# Side-chain replacements in a nanobody designed against a phosphate ABC transporter substrate-binding protein

The target was a phosphate ABC transporter substrate-binding protein from Undibacterium, possibly a single domain of it.

Target sequence: MKALCHLILCLGFWGCCHAAQADLVVIANPQSGIEKLSKDEVINLYMGRNRKLASGMNAMPLDMTAANTEKAKFYALLVNKNLPEINSYWARLMFSGQGSPPMQVESADEVMDIVSSNKAAIGYIERKKLDKRVRMIYDPTQ

Starting nanobody, numbered sequentially along the chain: EVQLVESGGGVVQPGGSLRLSCVASRIGYTLSTTAWYRQTPGNQRDWLATITRSGETLYADSVKGRFTVSRDNAKNTVYLQMNSLRPEDTALYYCRDNSDDYWGQGTLVTVSS

Computed backbone of the complex, before any changes:
């Protein structure tokens, strides 16, 4: 009797922990000319392997600061790497003069502001923050 | 908690120039990544430009080529140089450090003939 009630309480508590988790999407300006990017195209932009959008504009991929928990989730989903590995990757490229990391911003609101106002900007945000100012161009859950 | 203070606004004719300044209200606070916004009555704030601590810059399409964001880390100051001003640039202008959730009073720019 008491042991069964205890198990039910644990299941109930665990069910409360299933609240909506952050679900990241990659966004671009609606006037960028981009409708969809593949995973490899997103990787190439964020890892500095490709510096241009298909339109010919210089790409401006936006990143978060390390204090933002979405950053770690993004790179784990995109390239299966933790943040120290990403930092080491960029340290090597910067030291050899082969590239610079994406510009870092602090919040999803800033990402939305920049992407909605700059056709070359690409960013990542939680899906729940998506609105008509921007277009989703990559969904890592599909 | 930390409030940024904007200055340098004023009244200018179309085609004129202004330089805005952004400083921290707290002594010892070092500006990090800093952005400029503007707002007209009844509208949302529009992002204009961002400058990182290392000096990387990014601009809204609407002001690219006319506005220049810069910083002087020795003075702990960020600037917005506005050239070729148009009547539609009339607004309250704000700067924001990424760590601050509050907006200051801004500095008013009026472009009119």
């Amino acid at each position: 009797m008491k042991a069964l009630c205890h198990l039910i309480l644990c299941l109930g508590f665990w069910g409360c922990c299933h609240a909506a988790q952050a679900d990241l999407v990659v966004i671009a300006n609606p006037q960028s000319g981009i409708e969809k990017l593949s995973k490899d195209e997103v990787i190439n932009l964020y890892m500095g392997r490709n510096r241009k959008l298909a339109s010919g504009m210089n790409a401006m991929p936006l990143d978060m600061t390390a204090a933002n928990t979405e950053k770690a989730k993004f790179y784990a989903l995109l390239v299966n790497k933790n943040l120290p590995e990403i930092n080491s990757y960029w340290a090597r490229l910067m030291f050899s003069g082969q590239g610079s990391p994406p510009m870092q911003v602090e919040s999803a609101d800033e990402v939305m502001d920049i992407v909605s106002s700059n056709k070359a900007a690409i960013g990542y945000i939680e899906r729940k923050k998506l609105d008509k100012r921007v277009r989703m161009i990559y969904d890592p859950t599909q | 908690e930390v409030q940024l203070v904007e200055s340098g606004g004023g009244v200018v004719q179309p085609g004129g120039s202004l330089r805005l300044s952004c400083v921290a209200s707290r002594i010892g606070y070092t500006l990090s990544t800093t952005a400029w916004y503007r707002q007209t009555p009844g509208n949302q704030r529009d992002w204009l430009a961002t400058i990182t601590r290392s000096g990387e810059t990014l601009y809204a399409d609407s002001v690219k080529g006319r506005f220049t964001v810069s910083r002087d880390n020795a003075k702990n100051t960020v600037y917005l140089q506005m050239n070729s001003l148009r009547p539609e640039d009339t607004a309250l202008y704000y700067c924001r450090d990424n760590s601050d959730d509050y907006w200051g009073q801004g500095t008013l720019v009026t472009v009119s003939s």

All structures and outcomes below were computational predictions rather than measurements.

## N98->T

The first candidate altered N98 in the binder's CDR3, which rested against E106 in a target loop. The N98->T replacement greatly increased predicted affinity for the target, and the candidate became the current lead. T98 lay against E110 on a target helix and hydrogen-bonded to it. Pairing a hydroxyl donor with this carboxylate probably accounted for the gain.

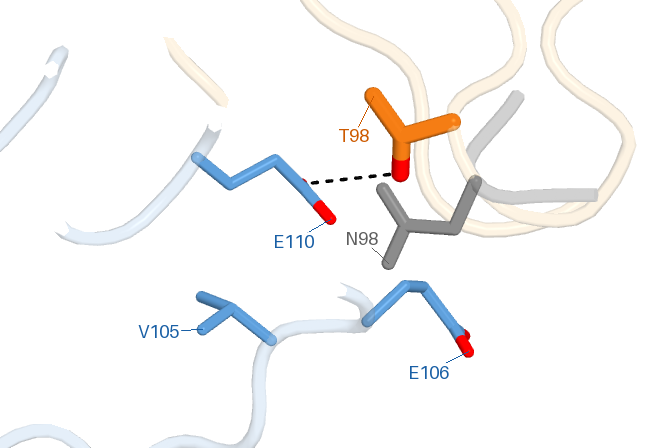
N98->T near target V105, E106 and E110, with the old side chain in gray, the new one in orange and target residues in blue. Each close-up shows one of several predicted models, with close polar atoms joined by dashes; some don't hold up in repeat predictions, and the text doesn't count them.

## L58->F

In CDR2, binder L58 contacted a hydrophobic patch formed by target M60, M103 and I114. The L58->F candidate's affinity was estimated to be far lower than that of the current lead. F58 kept both methionine contacts but lost I114, and binder T52 came away from target M103. The flat, rigid ring apparently fitted the patch less well than leucine.

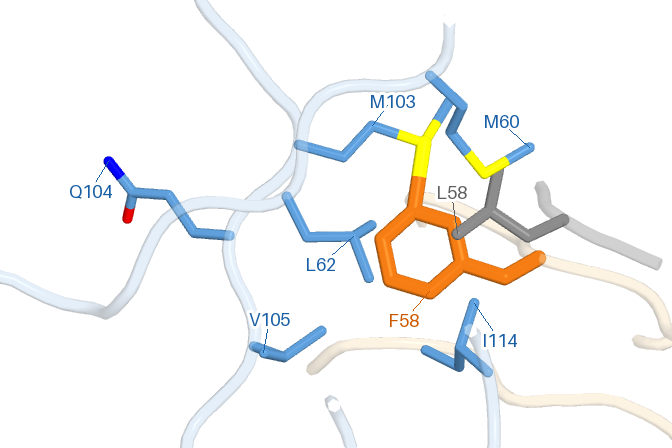
L58->F with target M60, M103, I114 and nearby residues.

## T52->N

Binder T52, also in CDR2, lay against target M103. The T52->N replacement was predicted to strengthen binding and was carried forward.

N52 retained M103 and added a hydrogen bond to the backbone of target Q104. Binder T33 gained packing and a hydrogen bond with target E106, and binder R53 formed a salt bridge to the same glutamate. Binder S99 gave up a hydrogen bond to E106, and binder T50 loosened from M103. The amide probably anchored CDR2 to the target strand, although the rearrangement around E106 may also have contributed.

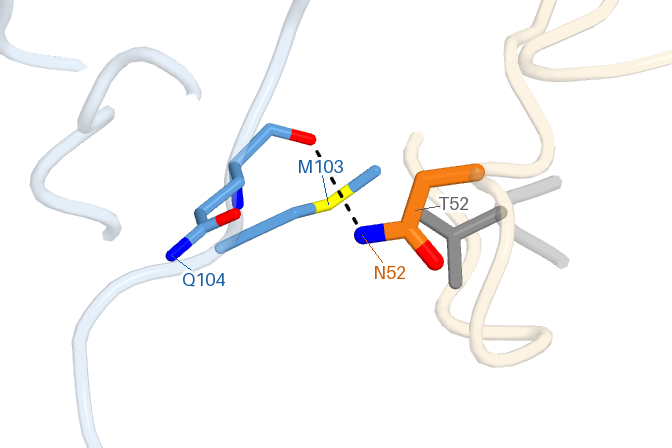
T52->N beside target M103 and Q104.

## L58->Y

This candidate put tyrosine in place of binder L58, the leucine touching target M60, M103 and I114. In the predictions, L58->Y was a large impairment. Like phenylalanine, tyrosine kept the methionines and lost I114. Binder N52 also lost its packing on target M103, while binder R53 and S99 lost contacts with target E106. An aromatic ring here seemed to displace other parts of the interface.

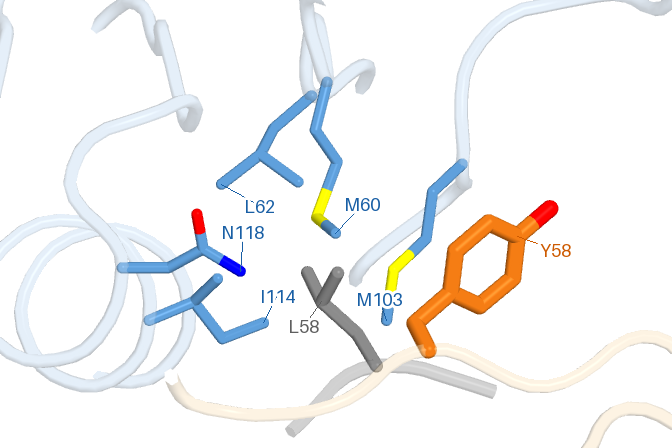
L58->Y among target M60, L62, M103, I114 and N118.

## R53->P

R53 in the binder's CDR2 formed a salt bridge with target E106. The R53->P replacement decreased predicted affinity. Proline made no stable target contact, binder T33 lost its packing on E106, and binder N52 lost its hydrogen bond to the target Q104 backbone. Because proline restricts the backbone, the cost may have come from disturbing its neighbor as much as from removing the charge.

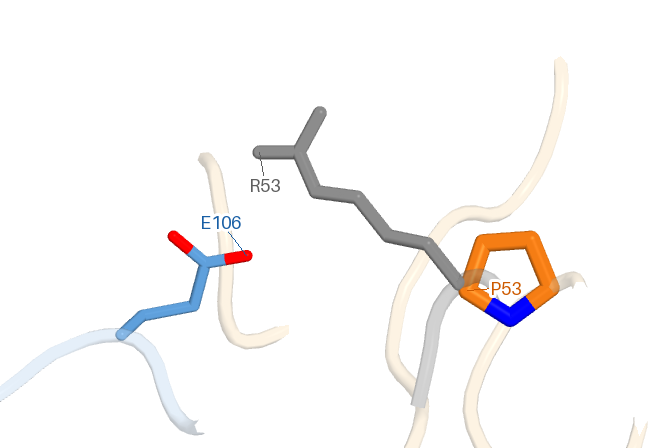
R53->P near target E106.

## L58->R

Arginine was next substituted for binder L58, at its contact with target M60, M103 and I114. This candidate's estimated affinity fell far below that of the current lead. Its placement on the target could not be modelled reliably, so no new contacts could be assigned. A long, charged side chain was plausibly a poor match for the nonpolar patch.

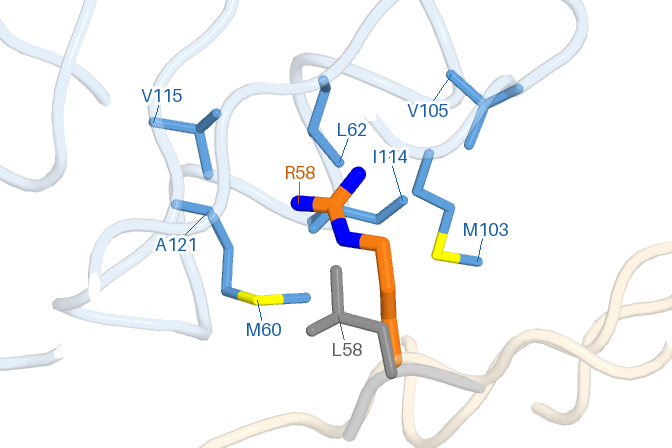
L58->R, with the variant overlaid on the earlier design's pose, near target M60, M103 and I114.

## R53->H

Histidine replaced binder R53, the salt-bridge partner of target E106. This CDR2 replacement was predicted to leave binding essentially as it was, and the current lead was retained. H53 lacked the salt bridge but rested against target Q104. The bridge therefore appeared dispensable, perhaps because the new contact compensated and the neighboring interactions survived.

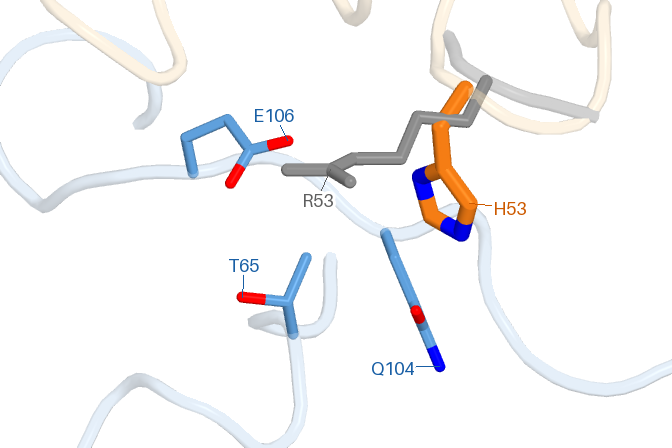
R53->H with target T65, Q104 and E106.

## E56->K

Binder E56 in CDR2 packed against target M103, and E56->K reversed its charge. The computed result was a severe impairment of binding. K56 still touched M103 and added a hydrogen bond to the backbone of target P101. These contacts did not explain the loss.

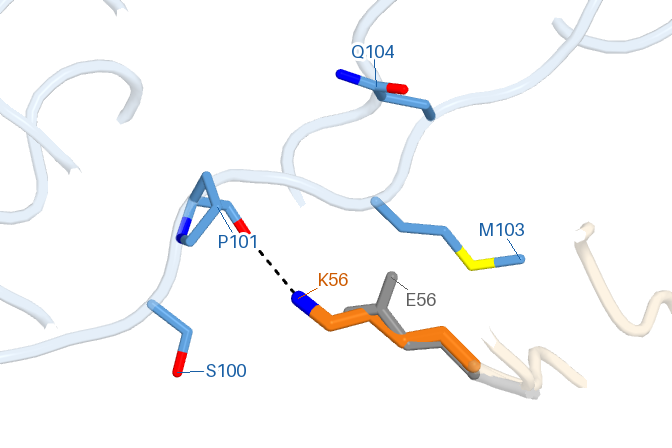
E56->K beside target S100, P101, M103 and Q104.

## T50->K

T50 in the binder's CDR2 only grazed target M103, E110 and I114. The T50->K replacement sharply decreased predicted affinity.

K50 packed against M103, hydrogen-bonded to the target Q104 backbone and formed a salt bridge with E110. Binder T98 and S99 also gained hydrogen bonds to target E106. However, binder N52 lost both of its contacts, and binder T33 lost its packing on E106. The long lysine seemed to take over the site held by N52, and may have paid a price for burying its charge.

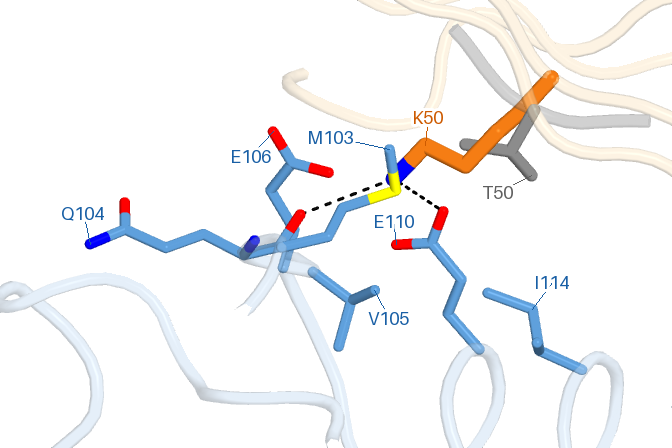
T50->K among target M103, Q104, E106, E110 and I114.

## S99->D

In CDR3, binder S99 lay against target E106. The S99->D candidate's affinity was estimated to be much lower than that of the current lead. Aspartate kept the contact but brought its negative charge close to the glutamate, making electrostatic repulsion the likely cause.

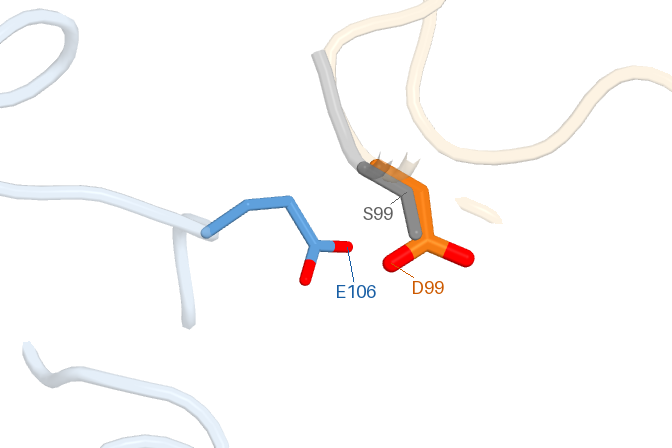
S99->D next to target E106.

## S99->Y

Tyrosine was then tested in place of binder S99, at the same contact with target E106. This CDR3 replacement left predicted binding about the same and was not carried forward. Y99 rested against E106 as serine had. The position evidently had room for a large, uncharged side chain, but the added bulk brought no clear benefit.

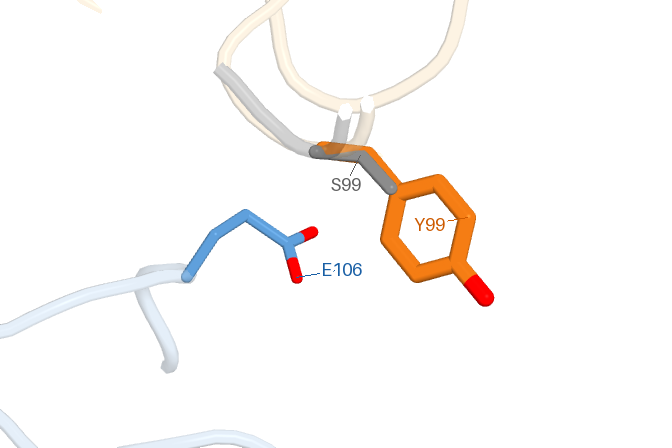
S99->Y next to target E106.

## R96->K

R96 in the binder's CDR3 formed salt bridges with target D109 and D113. The R96->K replacement was a probable impairment of modelled binding. Lysine preserved the positive charge but held no consistent target contact, and binder framework residue Y37 lost its packing on D113. The longer reach and multiple hydrogen-bond donors of arginine were probably needed to engage these aspartates.

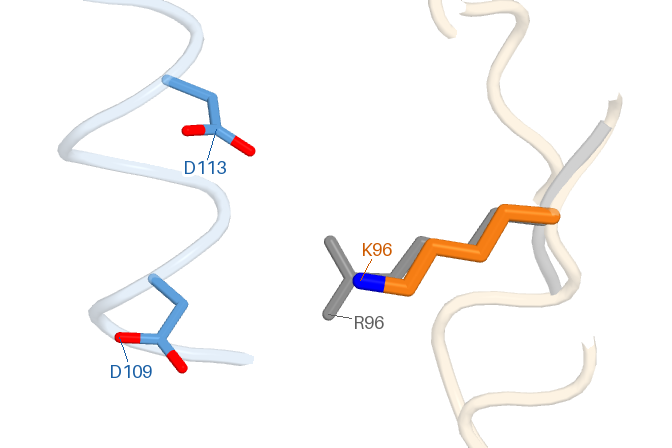
R96->K near target D109 and D113.

## Y59->H

Binder Y59 in CDR2 hydrogen-bonded to target N118 through its own backbone. The Y59->H replacement did not appreciably alter predicted affinity, and the current lead stood. H59 made the same bond, as was reasonable for an interaction that did not involve the side chain.

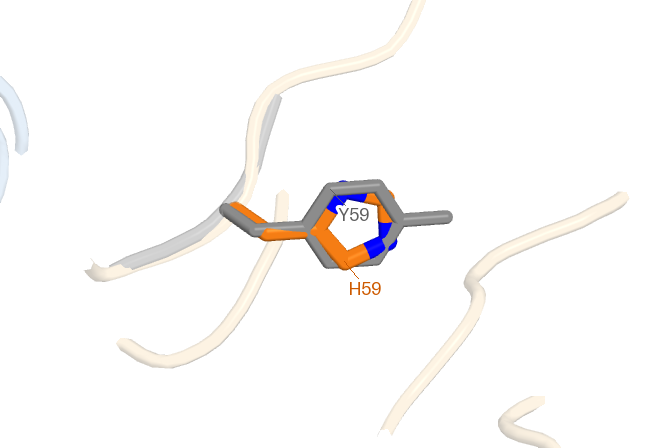
Y59->H, with no target residue close enough to be drawn.

## S99->I

This candidate placed isoleucine at binder S99, which touched target E106. Its affinity was estimated to be far below that of the current lead. I99 still contacted E106, but binder R53 lost its salt bridge to that residue. That loss alone was an incomplete explanation, since R53->H had been tolerated, and tyrosine had shown that size was no obstacle. A branched, wholly nonpolar side chain may have suited the carboxylate less well than the hydroxyl-bearing serine and tyrosine.

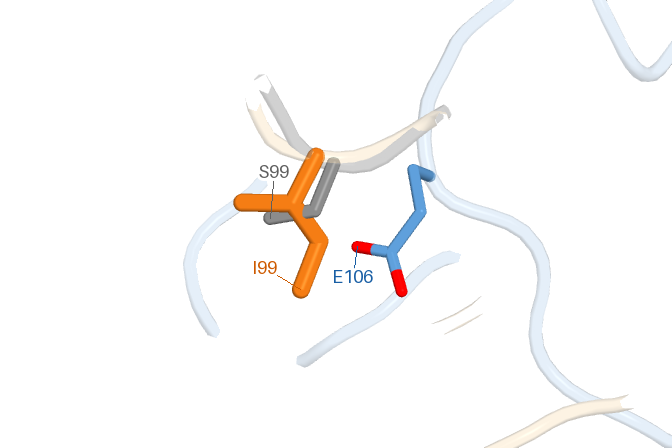
S99->I next to target E106.

## N52->Y

Binder N52 packed against target M103 and hydrogen-bonded to the backbone of target Q104. The CDR2 replacement N52->Y was predicted to weaken binding greatly.

Y52 kept M103, lost the Q104 bond, and reached target E110 with both packing and a hydrogen bond. Binder T98 lost both of its contacts with E110, while binder S99 traded packing on target E106 for a hydrogen bond. The tyrosine apparently competed with T98 for one glutamate, undoing the interactions gained in both earlier improvements.

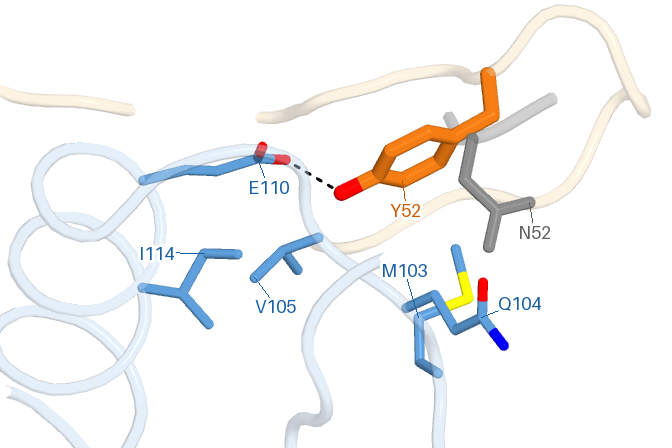
N52->Y among target M103, Q104, V105, E110 and I114.

## R53->Y

Tyrosine was substituted for binder R53, which paired with target E106. In the predictions, R53->Y impaired binding. Y53 found no lasting target contact, and binder N52 lost its hydrogen bond to the target Q104 backbone. Proline had shown the same pattern and histidine had not, suggesting that this neighboring bond, or some target contact from position 53, mattered more than the salt bridge itself.

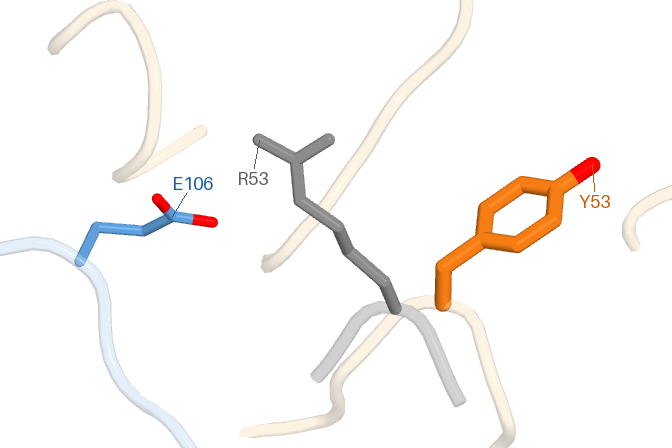
R53->Y near target E106.

## T34->V

T34 in the binder's CDR1 had no persistent contact with the target. The T34->V replacement left predicted affinity roughly unchanged and was not adopted. Valine likewise made no stable contact. Exchanging a hydroxyl for a methyl group probably mattered little at a position that did not engage the target.

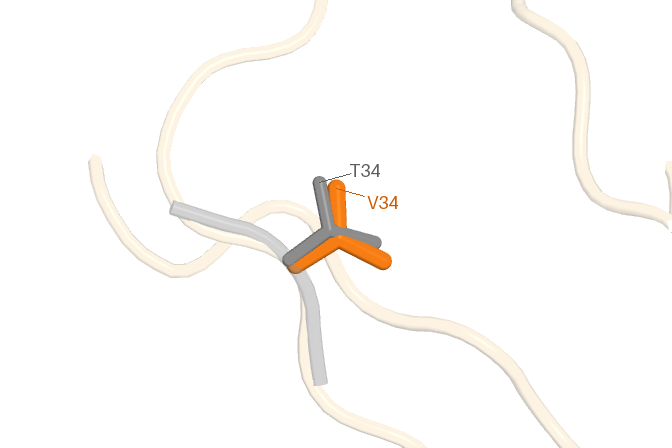
T34->V, with no target residue near enough to be shown.

## L58->I

Binder L58, lying against target M60, M103 and I114, was replaced by its isomer isoleucine. The L58->I candidate's affinity was estimated to be higher than that of the current lead, which it succeeded. I58 kept all three contacts and added one with target N118. Branching closer to the backbone probably improved the fit without the bulk of the aromatic rings or the charge of arginine.

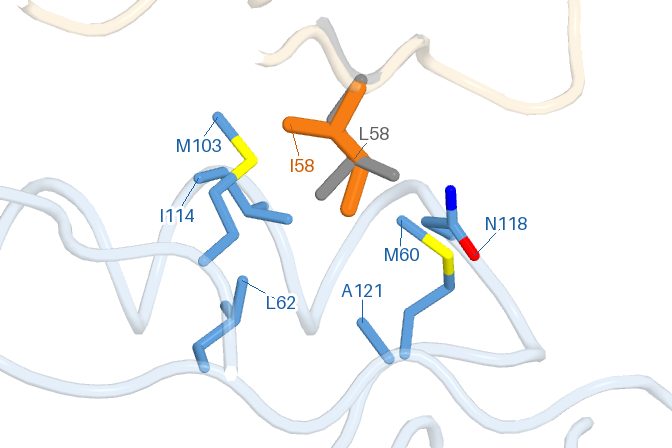
L58->I among target M60, M103, I114, N118 and nearby residues.

## Final design

The best design carried N98->T, T52->N and L58->I. Its predicted binding was far stronger than that of the starting nanobody, and its interface was modelled with confidence.

Final sequence: EVQLVESGGGVVQPGGSLRLSCVASRIGYTLSTTAWYRQTPGNQRDWLATINRSGETIYADSVKGRFTVSRDNAKNTVYLQMNSLRPEDTALYYCRDTSDDYWGQGTLVTVSS

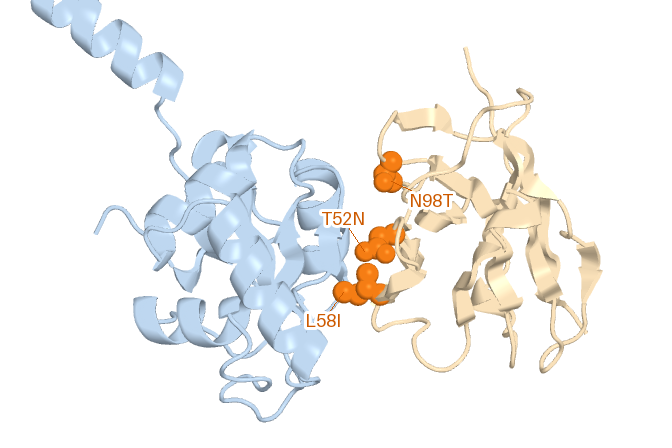
The whole final complex, with the target in pale blue, the binder in pale orange and the side chains that differ from the start as orange spheres.

## What the predictions favored for this target

At the hydrophobic patch of target M60, M103 and I114, the predictions favored a branched aliphatic side chain at binder position 58, with isoleucine ahead of leucine. Aromatic rings and arginine were strongly disfavored there. Along the adjoining target strand, they favored a compact amide at binder position 52, able to touch M103 and bond to the Q104 backbone.

The target's acidic residues were best met by specific polar partners: binder T98 for E110, binder R96 rather than lysine for D113, and binder T33 and R53 for E106. Histidine was an acceptable alternative at binder position 53, whereas proline and tyrosine were not. Binder position 99 accepted serine or tyrosine, but neither aspartate nor isoleucine.

Binder Y37, W47 and D61 contacted the target from D113 to K119 in both the starting and final designs, although replacements were not tested there. Binder positions 34 and 59 tolerated the conservative changes tried. Overall, the predictions argued against lysine at binder positions 50 and 56, against negative charge beside target E106, and against long or bulky side chains that gained contacts by displacing those of their neighbors.